Interviewer: The target is the ESAT-6-like protein EsxG from Mycobacterium tuberculosis.

Its sequence is: SLLDAHIPQLVASQSAFAAKAGLMRHTIGQAEQAAMSAQAFHQGESSAAFQAAHARFVAAAAKVNTLLDVAQANLGEAAGTYVAADAAAASTYTGF

The starting minibinder is: NDDDDSGLSKSERKKLKELKKKLKYDRKEMIESIEEMMSIMKDVGGKNAEIAIKNLEKLKKLVQ

Designer: All structures and binding outcomes here are computed predictions, not assay measurements.

Interviewer: Could K15Y, N48Q and V63L together give the binder a tighter hold on the target?

Designer: No, the predicted hold is far looser. Originally, binder Lys15 forms a salt bridge with target Glu77, Asn48 rests on target Ser37 and Ala38, and Val63 only grazes the target. The variant cannot be placed reliably, so its contacts offer no explanation.

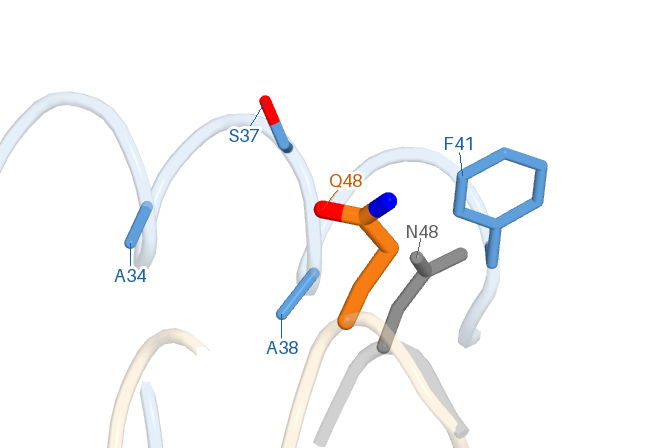
N48Q near target Ser37 and Ala38, with the old binder laid onto the new pose, the old side chain gray, the new one orange and target residues blue. Here and below, any dashes link polar atoms that lie close in one sampled model; the text follows the consensus of the predictions, so the two can differ.

Interviewer: Does L16M leave binding better or worse than in the starting design?

Designer: Neither; predicted binding is about equal, so leucine stays. Although the pose shifts, both side chains reach from the binder's first helix to target Ala78, Thr81 and Tyr82, suggesting that either hydrophobic residue suits this patch.

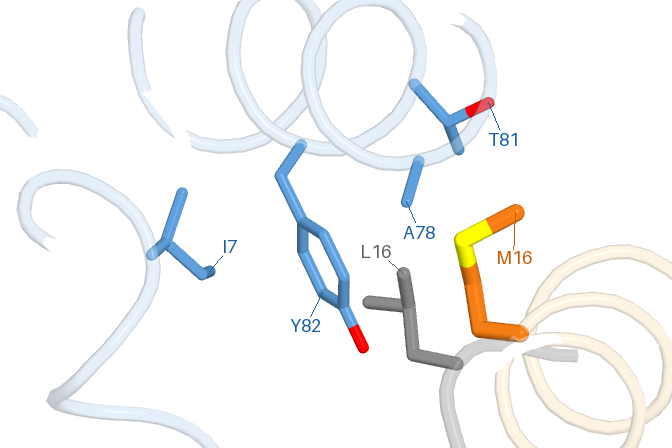
L16M beside target Ala78, Thr81 and Tyr82.

Interviewer: Does the V44Q variant bind less or more avidly?

Designer: Probably less avidly, by prediction. Binder Val44, at the end of the first helix, touches target Ala38. Glutamine instead meets target His42 and hydrogen-bonds to Ser46, while the pose shifts and some distant contacts are lost. The longer side chain may be hard to accommodate.

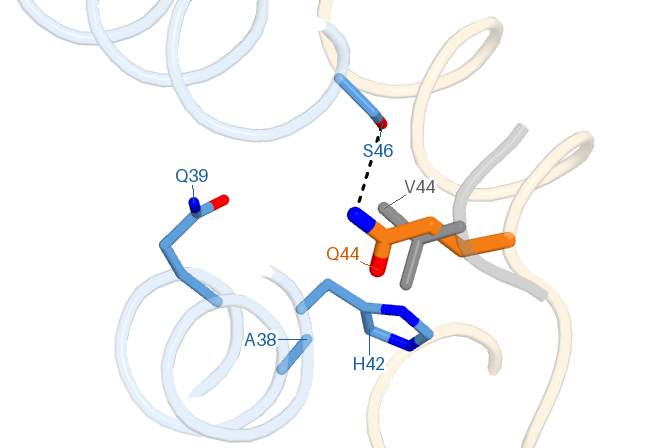
V44Q near target Ala38, His42 and Ser46, with the old binder overlaid on the new pose.

Interviewer: Is binding lost with E36W?

Designer: Yes, predicted binding declines. Glu36 in the binder's first helix forms a salt bridge with target Arg56, whereas tryptophan lies against target Ala52 and Ala53 in a shifted pose. The lost charge pairing or the added bulk could be responsible.

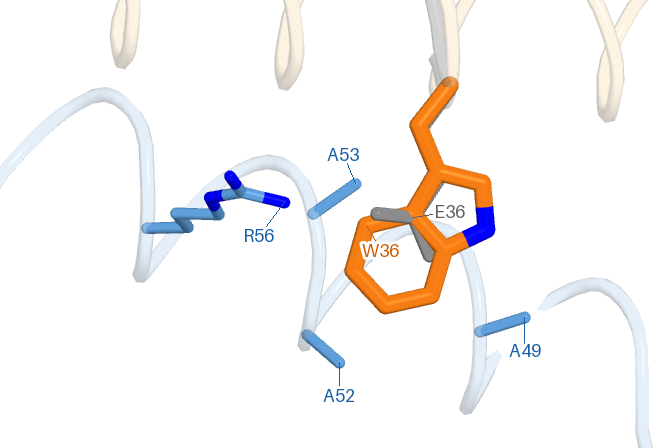
E36W near target Ala52, Ala53 and Arg56, with the old binder overlaid on the new pose.

Interviewer: Is the effect of N55K on affinity positive, negative or null?

Designer: Positive and large in the prediction, making this the best design so far. Asn55 in the binder's second helix sits against target Gln30 and Ala31. Lysine keeps both contacts and adds a hydrogen bond to Gln30, perhaps because its longer chain brings a donor within reach.

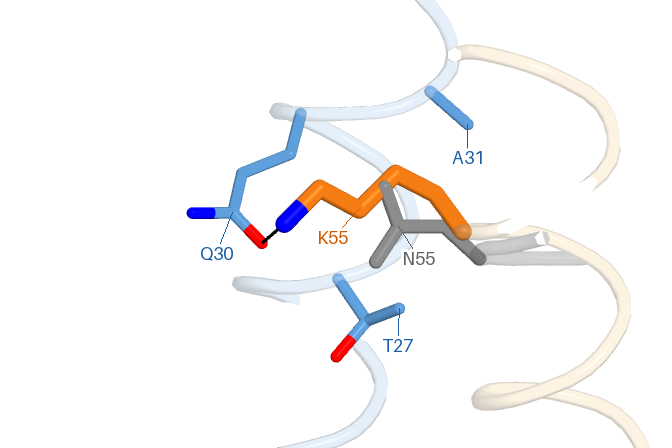
N55K beside target Thr27, Gln30 and Ala31.

Interviewer: Could adding K20R tighten the hold?

Designer: No, the modelled hold stays similar, so lysine remains. Binder Lys20, in the first helix, has no steady partner. Arginine reaches target Tyr93 and other contacts form with the target's tail, but the salt bridge from binder Glu36 disappears, possibly offsetting them.

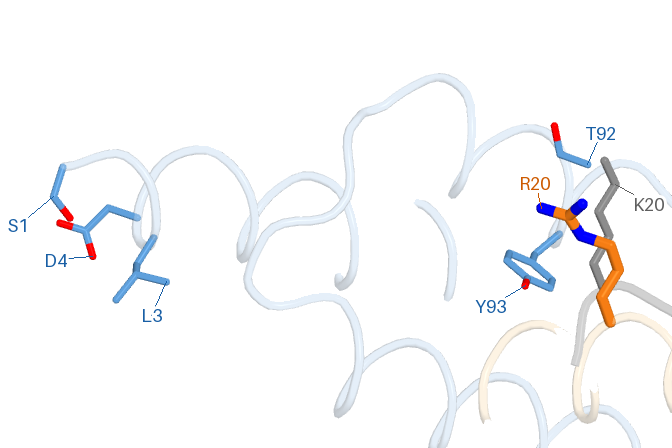
K20R near target Thr92 and Tyr93.

Interviewer: Tell me whether L23Q, D26L and M30R together leave binding better or worse.

Designer: Better, as predicted, and all three first-helix substitutions are carried forward. Binder Leu23 lies against target Ala71, Asn74 and Leu75; glutamine hydrogen-bonds to Asn74 and the backbone of Ala71. Binder Asp26 sits by target Leu67, while leucine covers target Val70 and Ala71. Arginine keeps methionine's contacts with target Leu67 and Leu68. Pairing polar groups and taking aspartate off a nonpolar surface could both help, but this variant cannot separate them.

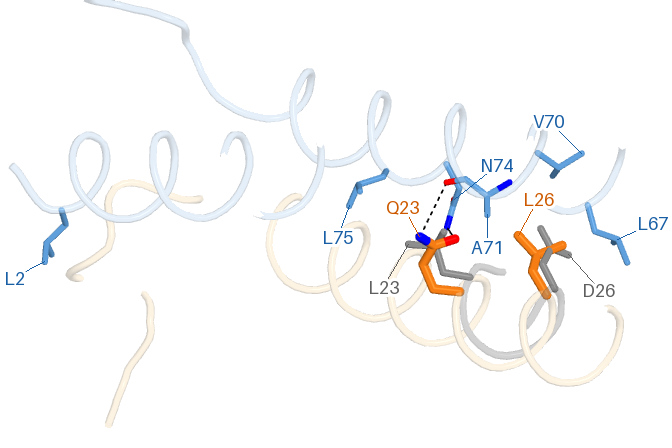
L23Q and D26L beside target Leu67, Val70, Ala71 and Asn74.

Interviewer: With the reversal K55N, does this design bind less or more avidly?

Designer: About equally avidly, by prediction, and Lys55 stays. Asparagine loses the hydrogen bond to target Gln30 but still touches it and Ala31. Despite lysine's large earlier gain, that bond seems dispensable here, so a substitution's value can depend on the rest of the binder.

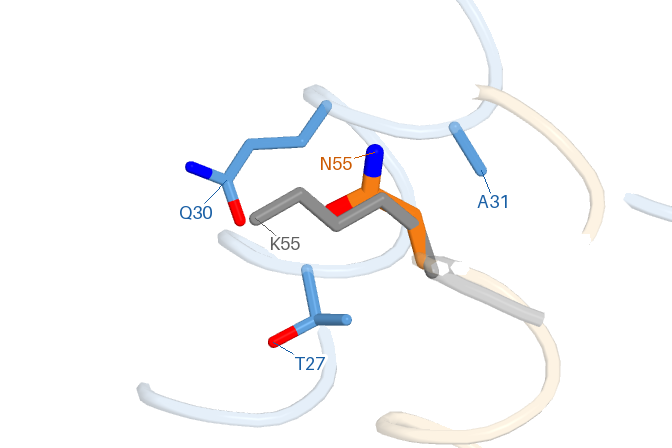
K55N beside target Gln30 and Ala31.

Interviewer: Is binding lost with L26D, E29Q and N48G?

Designer: Yes, computed binding declines sharply. Binder position 26 trades leucine's contacts with target Val70 and Ala71 for a charge beside Leu67. At binder position 29, a salt bridge with target Lys63 becomes a hydrogen bond. Glycine gives up most of binder Asn48's contact with target Ser37 and Ala38. Any of these could contribute.

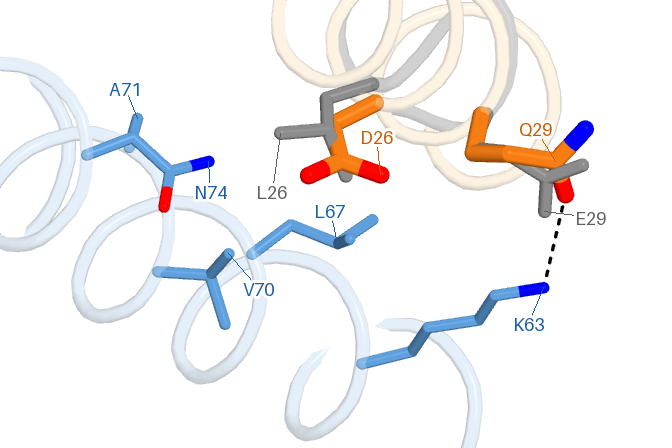
L26D and E29Q near target Lys63, Leu67, Val70 and Ala71.

Interviewer: Is the combined effect of S6K, N48G and K55N positive, negative or null?

Designer: Negative for predicted affinity. In the binder's opening loop, Ser6 has no steady partner, while lysine reaches target Phe96. Gly48 again only brushes the target, and Asn55 loses the hydrogen bond to target Gln30. Since K55N alone changes little and N48G appears in both weakened variants, I suspect the glycine, which removes packing and can destabilize a helix, though it is not isolated.

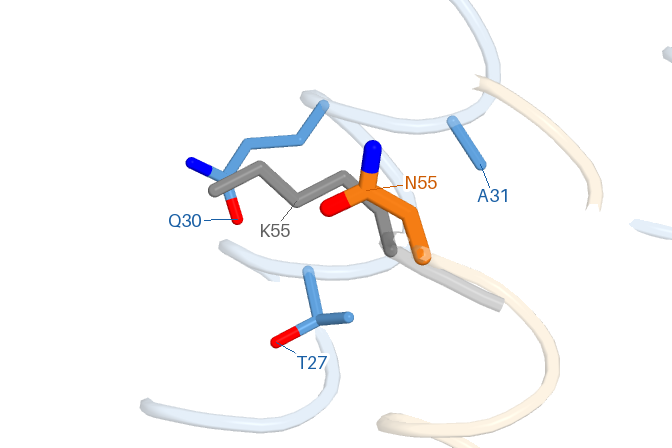
K55N near target Thr27, Gln30 and Ala31.

Interviewer: Could V63A give a tighter hold?

Designer: Yes, a slightly tighter predicted hold, and it joins the best design so far. Near the end of the binder's second helix, valine only grazes target Met24, whereas alanine settles against it. The smaller side chain may allow a closer fit, and alanine also favors helices.

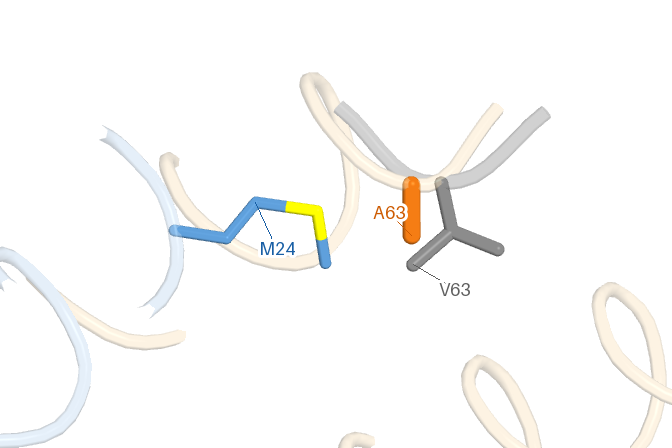
V63A beside target Met24.

Interviewer: Do E29A, R30F and L62W leave binding better or worse than that?

Designer: Worse, in the prediction. Binder Ala29 keeps contact with target Leu67 but loses the salt bridge to Lys63. Phenylalanine exchanges arginine's contact with target Phe17 for Leu3 and Val64. Tryptophan adds target Lys20 to the Leu23 and Met24 that leucine already covers. The lost charge pair or aromatic crowding may outweigh the extra contacts.

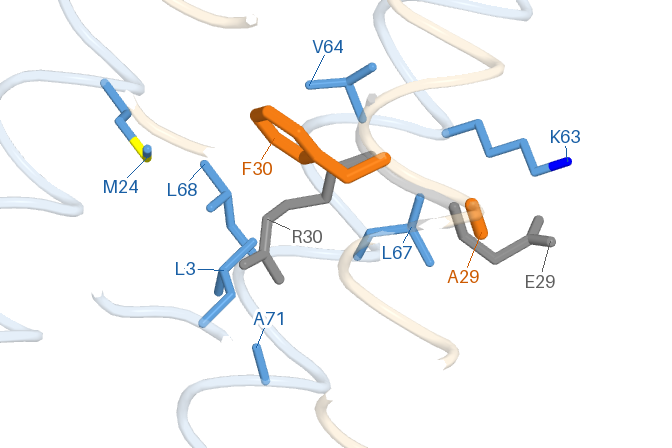
R30F and E29A near target Lys63, Val64, Leu67 and Leu68.

Interviewer: Does the R13K variant bind less or more avidly?

Designer: It is expected to bind about equally avidly, so Arg13 stays. Neither side chain at this position in the binder's first helix contacts the target steadily, and the positive charge is conserved.

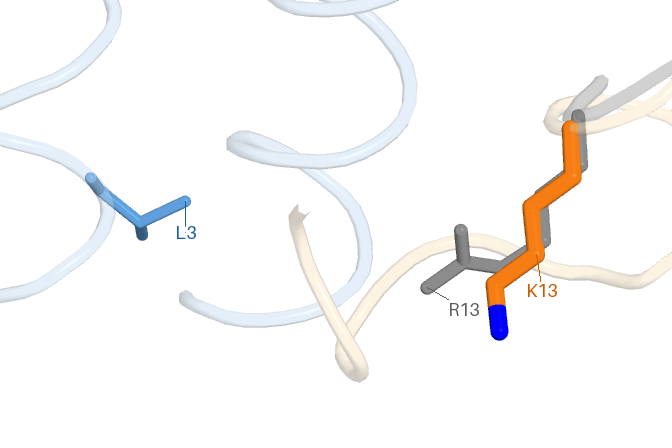
R13K with target Leu3.

Interviewer: Is binding lost with V44S?

Designer: No, predicted binding is preserved, and valine is retained. Both residues hydrogen-bond through their backbone to target His42. Serine gives up valine's contact with target Phe50 but adds another hydrogen bond to His42. Given glutamine's probable cost earlier, small size may matter more here than hydrophobicity.

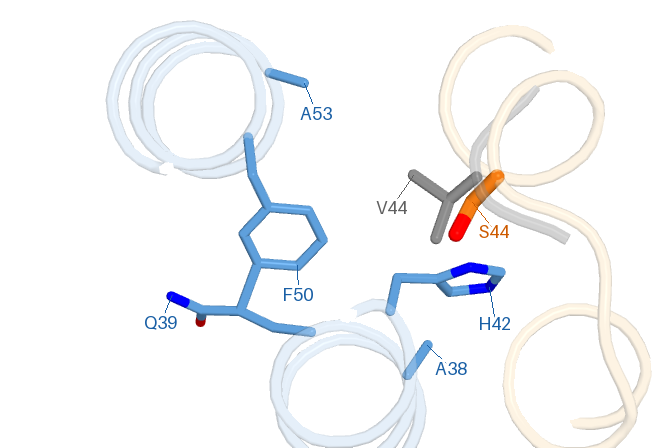
V44S beside target His42 and Phe50.

Interviewer: Is the effect of R30M on affinity positive, negative or null?

Designer: Essentially null, as computed, so Arg30 stays. Methionine loses target Phe17 but still lies against Leu67 and Leu68. A long, flexible chain seems sufficient, charged or not, which hints that the earlier gain owes more to L23Q, D26L or both.

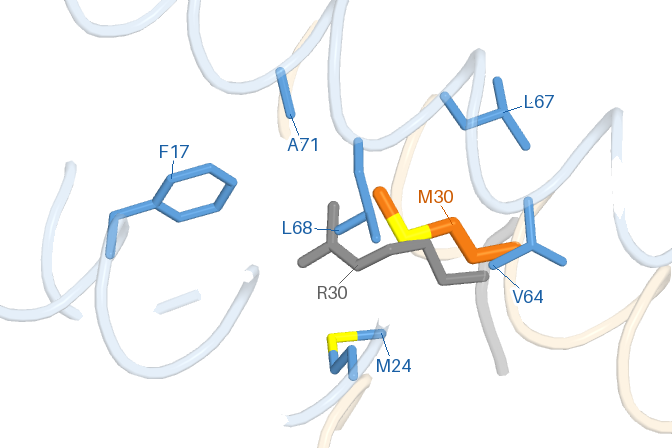
R30M near target Phe17, Leu67 and Leu68.

Interviewer: Could M41W, I51S and L56Y tighten the hold?

Designer: No, the predicted hold is far looser. Tryptophan keeps binder Met41's contacts with target Ala35 and Phe57 and adds Phe50. In the second helix, serine loses binder Ile51's contact with target Ala34, while tyrosine, like binder Leu56, meets target Ala31 and Phe57. Crowding around Phe57 or lost hydrophobic packing could explain it, but no substitution can be singled out.

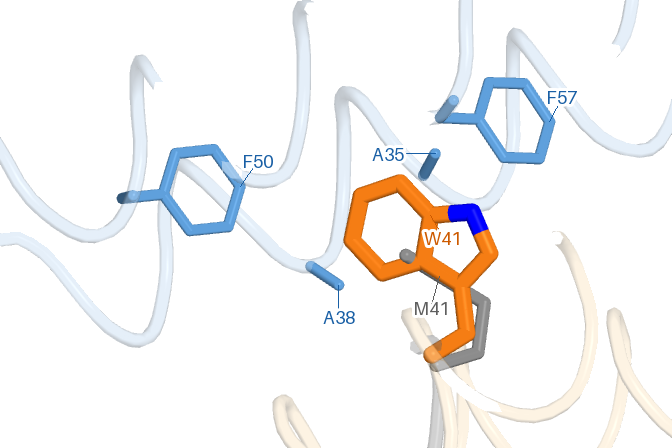
M41W beside target Ala35, Phe50 and Phe57.

Interviewer: Tell me whether L26F leaves binding better or worse.

Designer: Neither; modelled binding looks about equal, and leucine stays. Phenylalanine keeps the contacts with target Val70 and Ala71 and adds Leu67, so leucine apparently covers enough of this nonpolar patch already.

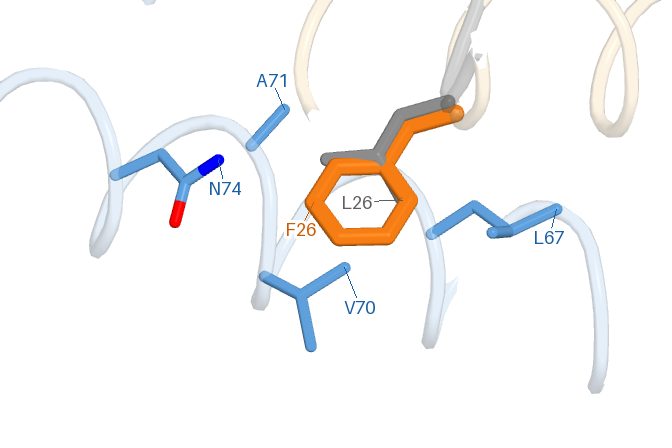
L26F beside target Leu67, Val70 and Ala71.

Interviewer: Which design is best overall?

Designer: The one carrying L23Q, D26L, M30R, N55K and V63A, which has a confidently modelled interface and is predicted to bind far better than the start.

Its sequence is: NDDDDSGLSKSERKKLKELKKKQKYLRKERIESIEEMMSIMKDVGGKNAEIAIKKLEKLKKLAQ

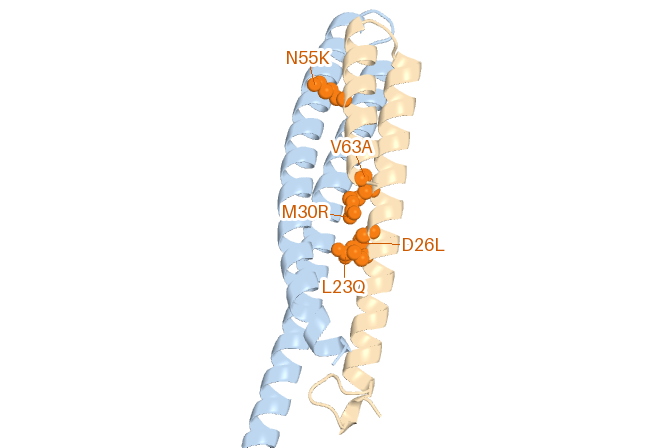
The final complex, with the target pale blue, the binder pale orange and side chains that differ from the start as orange spheres.

Interviewer: What does this target want from a binder?

Designer: The predictions favor two helices with a largely nonpolar face. On the first, binder Leu16 and Leu19 cover the area around target Ala78, Leu26 covers target Val70 and Ala71, and binder Met37, Ile40 and Met41 gather around target Phe57. On the second, binder Ile51, Leu56, Leu59 and Leu62 follow the target from Ala34 back to Leu23. Most of these roles rest on modelled contacts rather than single substitutions.

They also favor matched polar partners: binder Lys15 with target Glu77, Gln23 with target Asn74, Glu29 with target Lys63, and Lys55 with target Gln30, although that lysine's benefit depends on context. Binder position 30 suits a long, flexible side chain, and positions 44 and 63 suit small ones.

They argue against tryptophan at binder position 36 and probably glutamine at 44. From combined substitutions only, they also caution against aspartate at 26, losing the charge at 29, glycine at 48, serine at 51, and several new aromatics at once, since more contact does not reliably bring better predicted binding.